Designing a small helical binder against TsaE

The site on TsaE, a tRNA threonylcarbamoyladenosine biosynthesis protein from Nitrospirota, poses a mixed chemical problem. A binder must cover exposed hydrophobic side chains while accommodating a polar strand backbone and charges of both signs. Every structure here is computed, and every outcome is a prediction about binding rather than a measurement.

Target sequence: MGNVLKLLSGSEGETVAIGRKVGKYVKDRKIPVCLYGDLGAGKTTLIKGIGSAFGMSERDIGSASFLIVAEHDTVPPLYHIDLYRIEGGEALHELGIWEYMEGEGVAVVEWAERLGERPSDAVAIFLQSAGSAEREIIIEGLDEKDWNNL

Starting sequence of the 93-residue minibinder: SNSYKAIGRNIVANLKIWAKMNESDLEEVRNMMEYLGYKELSPEELRELIEILKRGLEEFLKEEEDEEVKKLFKEYMEEAIKLIEEELKKKEQ

The two are predicted to dock like this:
């Protein structure tokens, strides 16, 4: 059975810090990250943390997207995918979006609810607002021992 | 951060997805171009970006078999190239 981590973040800064640990965990493993949660749940803040592990600044990550995919020239490449506008999981294969999750880079997928079925090796992160800046963050699909050694 | 090569890769990647979604909205192409910041590029960088886009268009048209997808991608890419050419002309006046 895979580990389930239950974390409580008390601030935007703590959410960024959790994101940075996620980024460190997935960066060299090249494991996709699937984000779940409603608008305002803190997904963009978490992604800023993930991106920082790849050397990105927070300014490189935005919450308003004219892009479905933002390809970043990090090492390995980071692919920020936002499925808010896309309906139905079956259409995603035809759009070529699944290939980002199976390729050489690390895909971070917002609105992963739209995937239907996620990659078996993905780290799944569920965010829920628990207050003004408080977030409940549930992480599945990672090794707790490796996480704690970060 | 906004190198012309990164801008080019993101234009090509997203317009392929849009063409496959079968959406026809040139206003959204223009909004994407503004968001990516192509107007901040130098004339030399704009020329390089045009060549990147022309090459991406040529390659996609050779590989894609769906005629409607090809038509939409071509329309989107030609609008992107047109915007870059207009900005290049403006900067060189």
């Amino acid at each position: 059975m895979g580990n389930v981590l239950k974390l409580l973040s008390g601030s935007e800064g703590e959410t960024v810090a959790i994101g940075r640990k996620v980024g460190k965990y997935v960066k060299d493993r090249k494991i996709p990250v699937c984000l779940y949660g409603d608008l305002g749940a803190g997904k963009t803040t978490l992604i800023k943390g993930i991106g920082s592990a790849f050397g990105m600044s927070e300014r490189d990550i935005g919450s308003a997207s004219f892009l479905i995919v933002a390809e970043h020239d990090t090492v390995p490449p980071l692919y920020h995918i936002d499925l808010y506008r896309i309906e139905g999981g079956e259409a995603l294969h035809e759009l070529g979006i699944w290939e980002y999750m199976e390729g050489e880079g690390v895909a971070v997928v917002e609105w992963a609810e739209r995937l239907g079925e996620r990659p078996s090796d993905a780290v799944a992160i569920f965010l829920q607002s628990a207050g003004s800046a408080e977030r409940e963050i549930i992480i599945e699909g990672l090794d707790e021992k490796d996480w704690n050694n970060l | 951060s906004n190198s012309y090569k990164a801008i080019g890769r993101n234009i090509v990647a997203n317009l392929k997805i849009w063409a496959k979604m079968n959406e026809s909205d040139l206003e959204e192409v223009r909004n994407m171009m503004e968001y990516l910041g192509y107007k901040e590029l130098s004339p030399e960088e704009l020329r390089e970006l045009i060549e990147i886009l022309k090459r991406g268009l040529e390659e996609f048209l050779k590989e894609e078999e769906d005629e409607e997808v090809k038509k939409l991608f071509k329309e989107y890419m030609e609008e992107a190239i047109k915007l870059i050419e207009e900005e290049l002309k403006k900067k060189e006046q």

In the starting model, the binder's first helix meets the target's backbone through Asn10 and Asn14, and its second helix covers target Phe66 and Leu67. Each design is compared with the parent sequence, meaning the best so far. Residues belong to the binder unless marked as the target's.

With Asn10Leu+Ala13Lys, predicted binding is greatly reduced. Leu10 lies against target Ala70 and Glu71 but lacks the amide with which Asn10 hydrogen-bonds to that glutamate's backbone. Lys13 reaches target Tyr100. The lost bond may contribute, although the two edits are not separated.

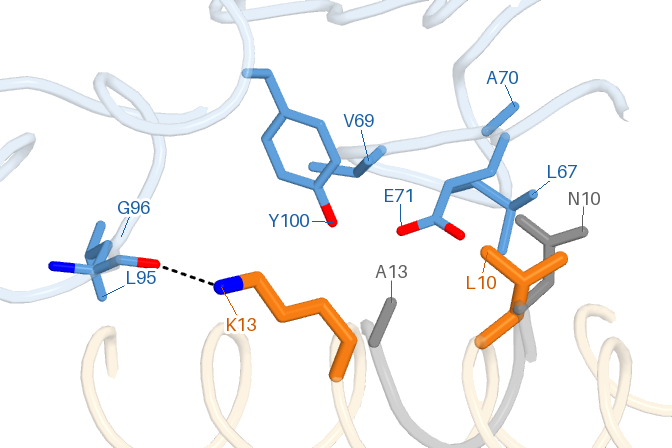
Asn10Leu+Ala13Lys near target Ala70, Glu71 and Tyr100, with old side chains in gray, new ones in orange and target residues in blue. Each close-up shows one of several predicted models, with close polar atoms joined by dashes; a bond that most other predictions lack is treated as absent in the text.

Arg9Ala+Asn14His+Lys20Arg is predicted to diminish binding sharply. In the parent sequence, Arg9 forms a salt bridge with target Asp73, Asn14 bonds to the backbone of target Ile68 and Val69, and Lys20 rests on target Leu95. The variant cannot be placed reliably, so its contacts are unknown.

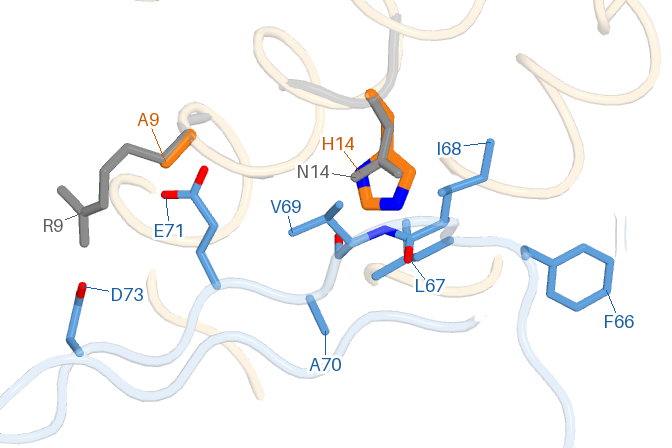
Asn14His+Arg9Ala, laid onto the parent pose near target Ile68, Val69 and Asp73.

Ala13Lys+Trp18Met leaves predicted binding essentially unchanged. Lys13 meets target Tyr100 and bonds to the backbone of target Leu95, while Met18 gives up the tryptophan's marginal contacts. Tolerance of Lys13 here points to Asn10Leu as the likelier cause of the earlier loss.

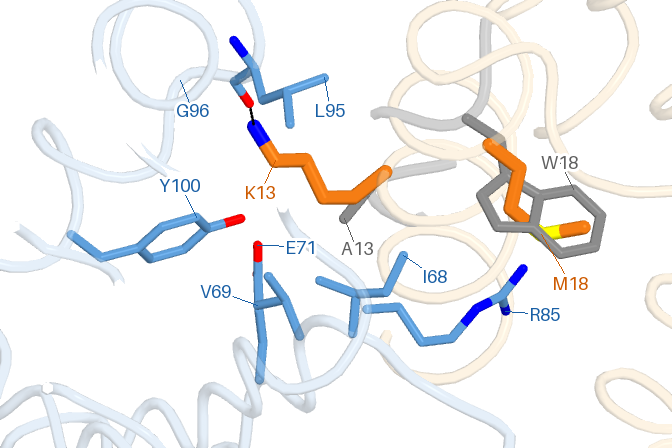
Ala13Lys+Trp18Met near target Arg85, Leu95 and Tyr100.

Computed binding goes down steeply with Asn10Asp+Ile17Leu+Glu23Asp. Asp10 keeps the backbone bond, Leu17 trades target Ile97 for Leu95, and Asp23 gains a salt bridge with target Arg85. These contacts do not explain the loss, though a new negative charge beside target Glu71 may be unfavorable.

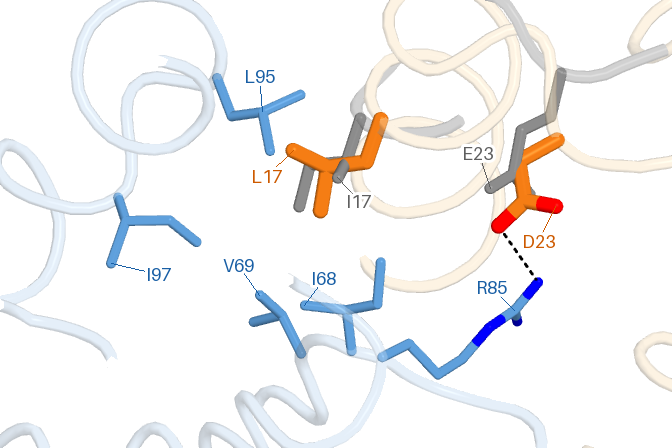
Ile17Leu+Glu23Asp near target Ile68, Arg85, Leu95 and Ile97.

For Asn10Glu+Glu28Ala+Tyr35Trp, predicted binding is much reduced. Glu10 also keeps the backbone bond while placing an acid beside target Glu71. Ala28 removes a salt bridge with target Arg85, and Trp35 covers the same residues as the tyrosine. Position 10 is again a suspect.

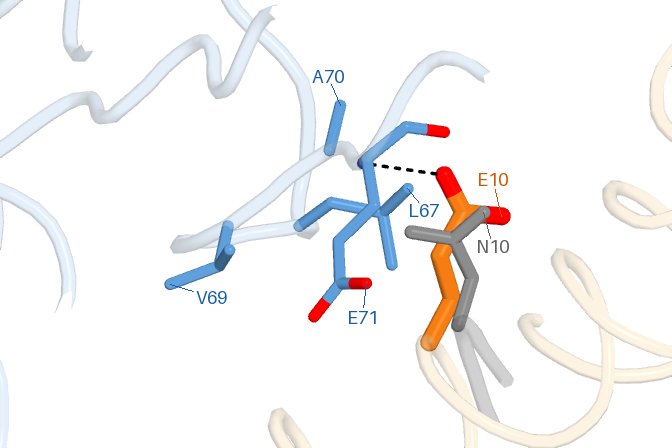
Asn10Glu near target Ala70 and Glu71.

Asn14Leu+Ile17Trp+Lys20Glu lowers computed binding by a wide margin. The binder adopts a different pose, with Leu14 making no backbone bonds, Trp17 leaving target Ile68 and Ile97 for Arg85, and Glu20 out of contact. Losing the amide and adding bulk could each unseat the helix.

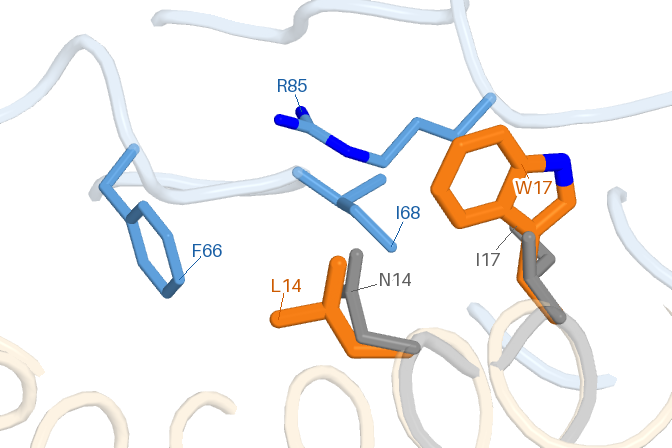
Asn14Leu+Ile17Trp near target Phe66, Ile68 and Arg85, with the old binder laid onto the new pose.

Under Ser1His+Asn14His+Lys20Glu, predicted binding is severely reduced. No dependable pose emerges. Ser1 only grazes the target in the parent sequence, so the edits at 14 and 20 are likelier causes; histidine's ring may be a poor substitute for the asparagine amide.

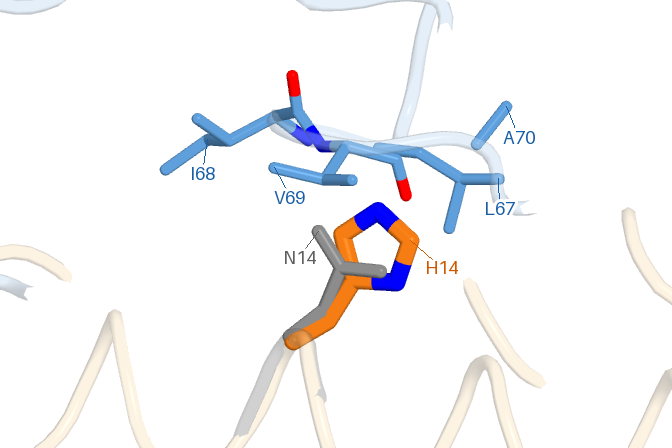
Asn14His, laid onto the parent pose near target Ile68 and Val69.

Ile17Val+Lys20Phe+Leu36Ile is predicted to diminish binding. Val17 trades target Ile97 for Leu95, and Phe20 lies against target Glu94 and Leu95. Ile36 loses target Leu67, and the Glu28 salt bridge disappears. Retaining hydrophobic character appears insufficient when side-chain shape changes.

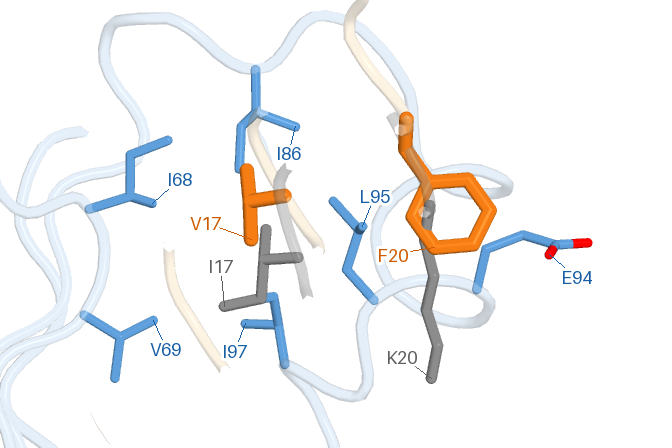
Ile17Val+Lys20Phe near target Ile68, Glu94 and Leu95.

With Arg9His+Glu28Leu, computed binding stays about level. The salt bridges to target Asp73 and Arg85 both vanish, while Trp18 gains contact with target Phe66 and Tyr35 with target Ala64. Either the bridges contribute little, as is common for exposed ion pairs, or the new contacts compensate.

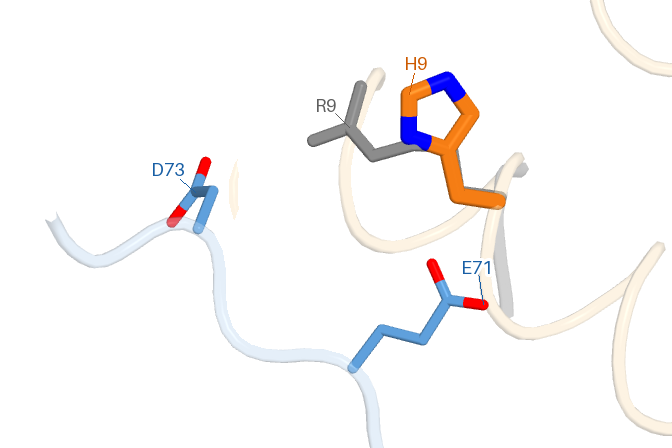
Arg9His near target Glu71 and Asp73.

Asn14Gln+Met21Arg+Glu28Asp sends computed binding far down. The pose shifts, and the longer Gln14 touches target Phe66 without making the asparagine's backbone bonds. Arg21 replaces hydrophobic packing with a salt bridge to target Glu87, but sits near the like charge of target Arg85. Asp28 makes no lasting contact. Both the lost bonds and repulsion are plausible costs.

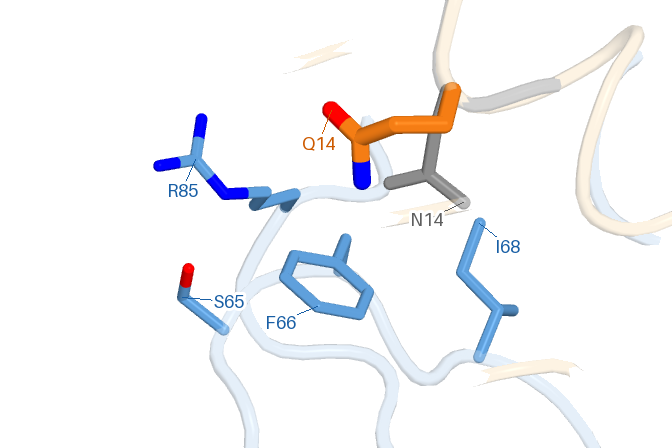
Asn14Gln near target Phe66 and Ile68, with the old binder laid onto the new pose.

Predicted binding is reduced by Arg9Leu+Lys20Leu+Tyr35Ile. The binder docks differently, with Leu9 among target Ile68, Val69, Leu95 and Ile97. Leu20 leaves the interface, and Ile35 keeps target Phe66 but loses Leu67. The new hydrophobic surface may encourage a less favorable arrangement.

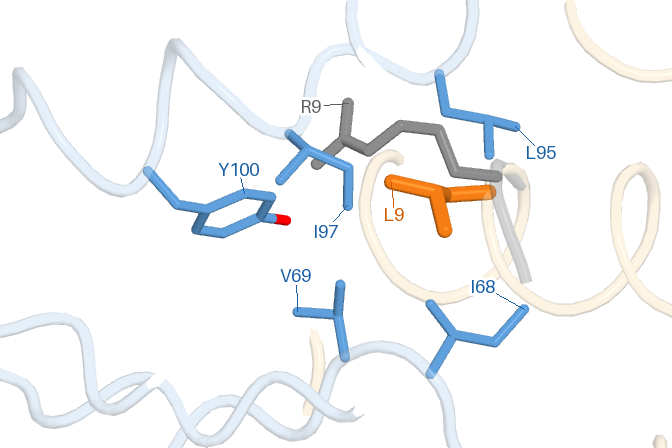
Arg9Leu near target Ile68, Val69, Leu95 and Ile97, with the old binder laid onto the new pose.

Asn10His+Leu36Ile is predicted to diminish binding greatly. His10 retains the bond to the backbone of target Glu71, while Ile36 again loses target Leu67. Together with the other replacements at 10, this suggests that asparagine's small, neutral shape matters beyond the bond itself.

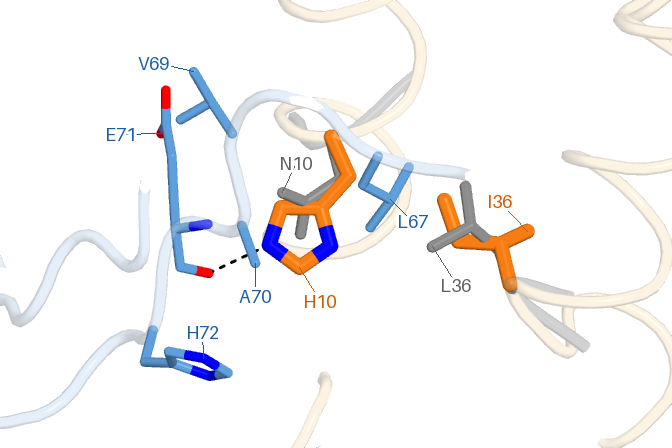
Asn10His+Leu36Ile near target Leu67, Ala70 and Glu71.

With Ala6Thr+Ala13Val+Arg55Lys, predicted binding is improved. Both alanines only skim the target, whereas Thr6 rests on target Glu71 and hydrogen-bonds to Asp73, and Val13 meets target Val69 and Tyr100. Asn2 and Ser3 also gain bonds to target Asp73. Position 55 makes no steady contact, so the gain probably comes from filling gaps along the first helix. All three edits enter the parent sequence.

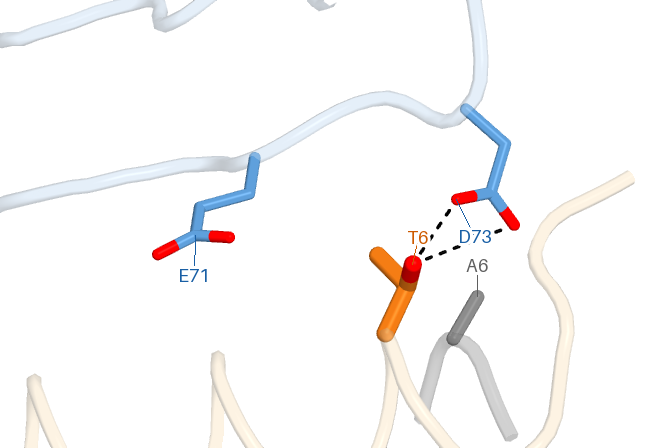
Ala6Thr near target Glu71 and Asp73.

Computed binding goes down sharply with Ser3Ala+Lys20Glu. The pose shifts, and Asn2, Ala3 and Thr6 all lack their former bonds to target Asp73. Glu20 loses the lysine's packing on target Leu95 and its bond to the backbone of target Glu94. Either the missing hydroxyl or the reversed charge could be responsible.

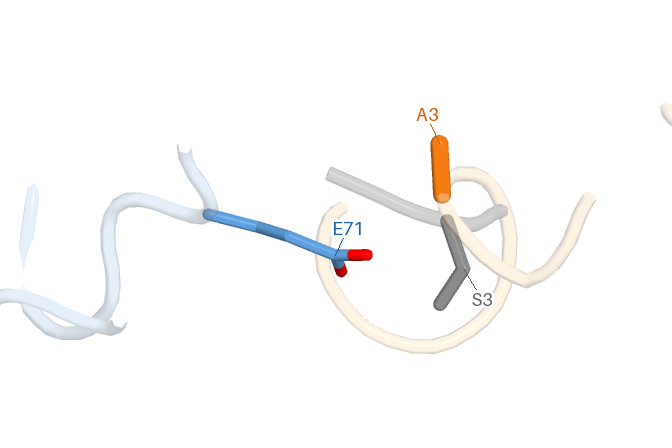
Ser3Ala near target Glu71, with the old binder laid onto the new pose.

Glu28Asp+Met32Phe reduces predicted binding. The shorter Asp28 misses target Arg85, and Phe32 covers target Phe66 and Leu67 as methionine does, but Asn14 loses contact with that leucine. Since the salt bridge is dispensable in an earlier design, the rigid ring may be the greater problem.

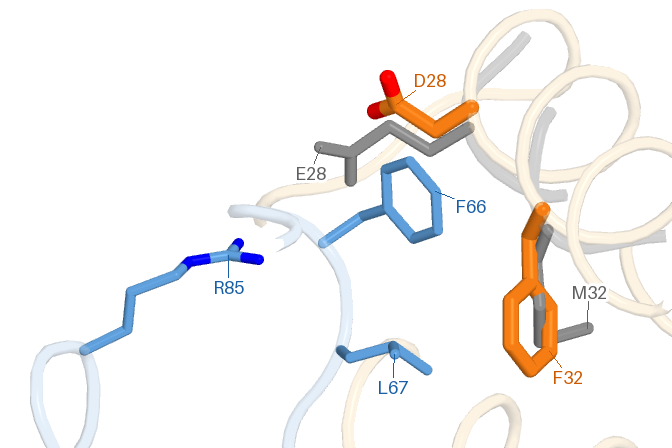
Met32Phe+Glu28Asp near target Phe66, Leu67 and Arg85.

Trp18Leu+Tyr35Glu is predicted to boost binding. Position 18 remains peripheral. Where tyrosine offers only packing, Glu35 hydrogen-bonds to target Ser65 and the backbone of Phe66 while still touching Leu67, which Leu36 now also contacts. The carboxylate plausibly suits this loop's hydrogen-bond donors, though its effect is not isolated. Both edits join the parent sequence.

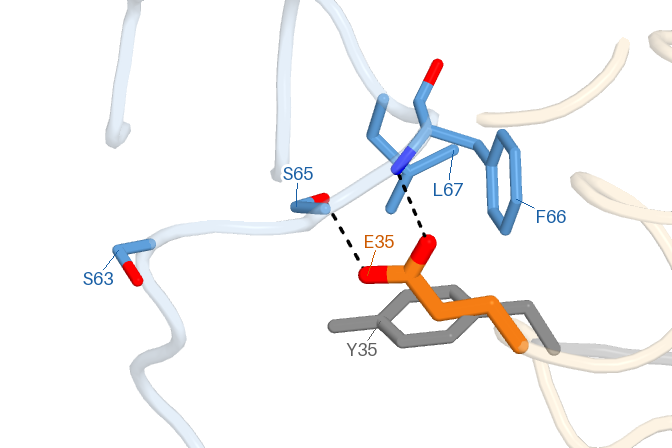
Tyr35Glu near target Ser65, Phe66 and Leu67.

With Thr6Lys+Asn31Phe, computed binding goes down. Despite its complementary charge, Lys6 only brushes target Glu71 and Asp73, and the threonine's hydrogen bond is lost along with bonds from Asn2 and Ser3. Phe31 rests on target Phe66, as asparagine does. Disruption around position 6 is the likelier cause.

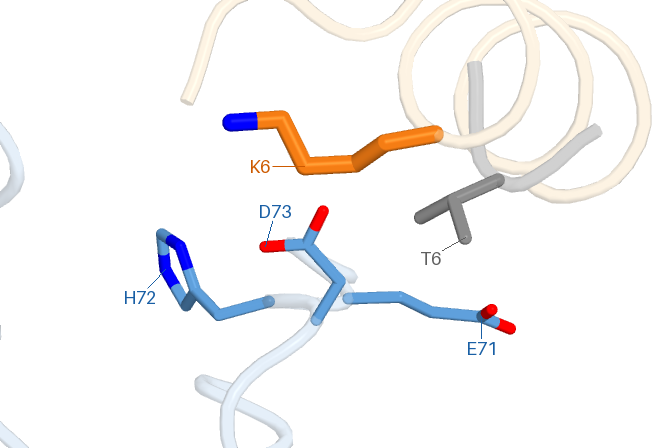
Thr6Lys near target Glu71, His72 and Asp73.

The best design overall carries Ala6Thr+Ala13Val+Trp18Leu+Tyr35Glu+Arg55Lys. Its predicted binding is greatly improved over the start, and its interface is modelled with confidence.

Final sequence: SNSYKTIGRNIVVNLKILAKMNESDLEEVRNMMEELGYKELSPEELRELIEILKKGLEEFLKEEEDEEVKKLFKEYMEEAIKLIEEELKKKEQ

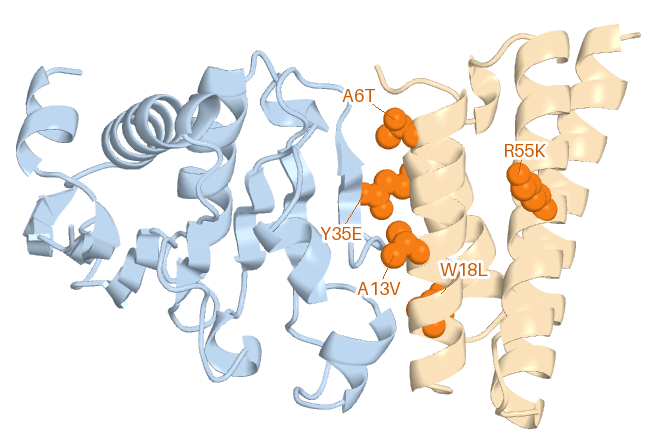
The final complex, with the target in pale blue, the binder in pale orange and side chains that differ from the start as orange spheres.

The predictions favor a binder that reads the target's backbone from Ile68 to Glu71 with small, neutral amides at 10 and 14. Every design replacing either asparagine is computed to bind far more weakly, although always alongside other edits. Target Asp73 appears best served by short polar residues, namely Asn2, Ser3 and Thr6. Hydrophobic cover comes from Val13 on target Val69, Ile17 on target Ile68 and Leu95, Met21 on target Ile86, and Met32 and Leu36 on target Leu67. Lys20 is favored beside target Leu95, as is Glu35 at the target's Ser65 loop, while position 18 and the salt bridges from 9 and 28 seem more negotiable. The predictions argue against acids at 10 or 20, arginine at 21, isoleucine at 36 and large aromatic rings at 17 or 32.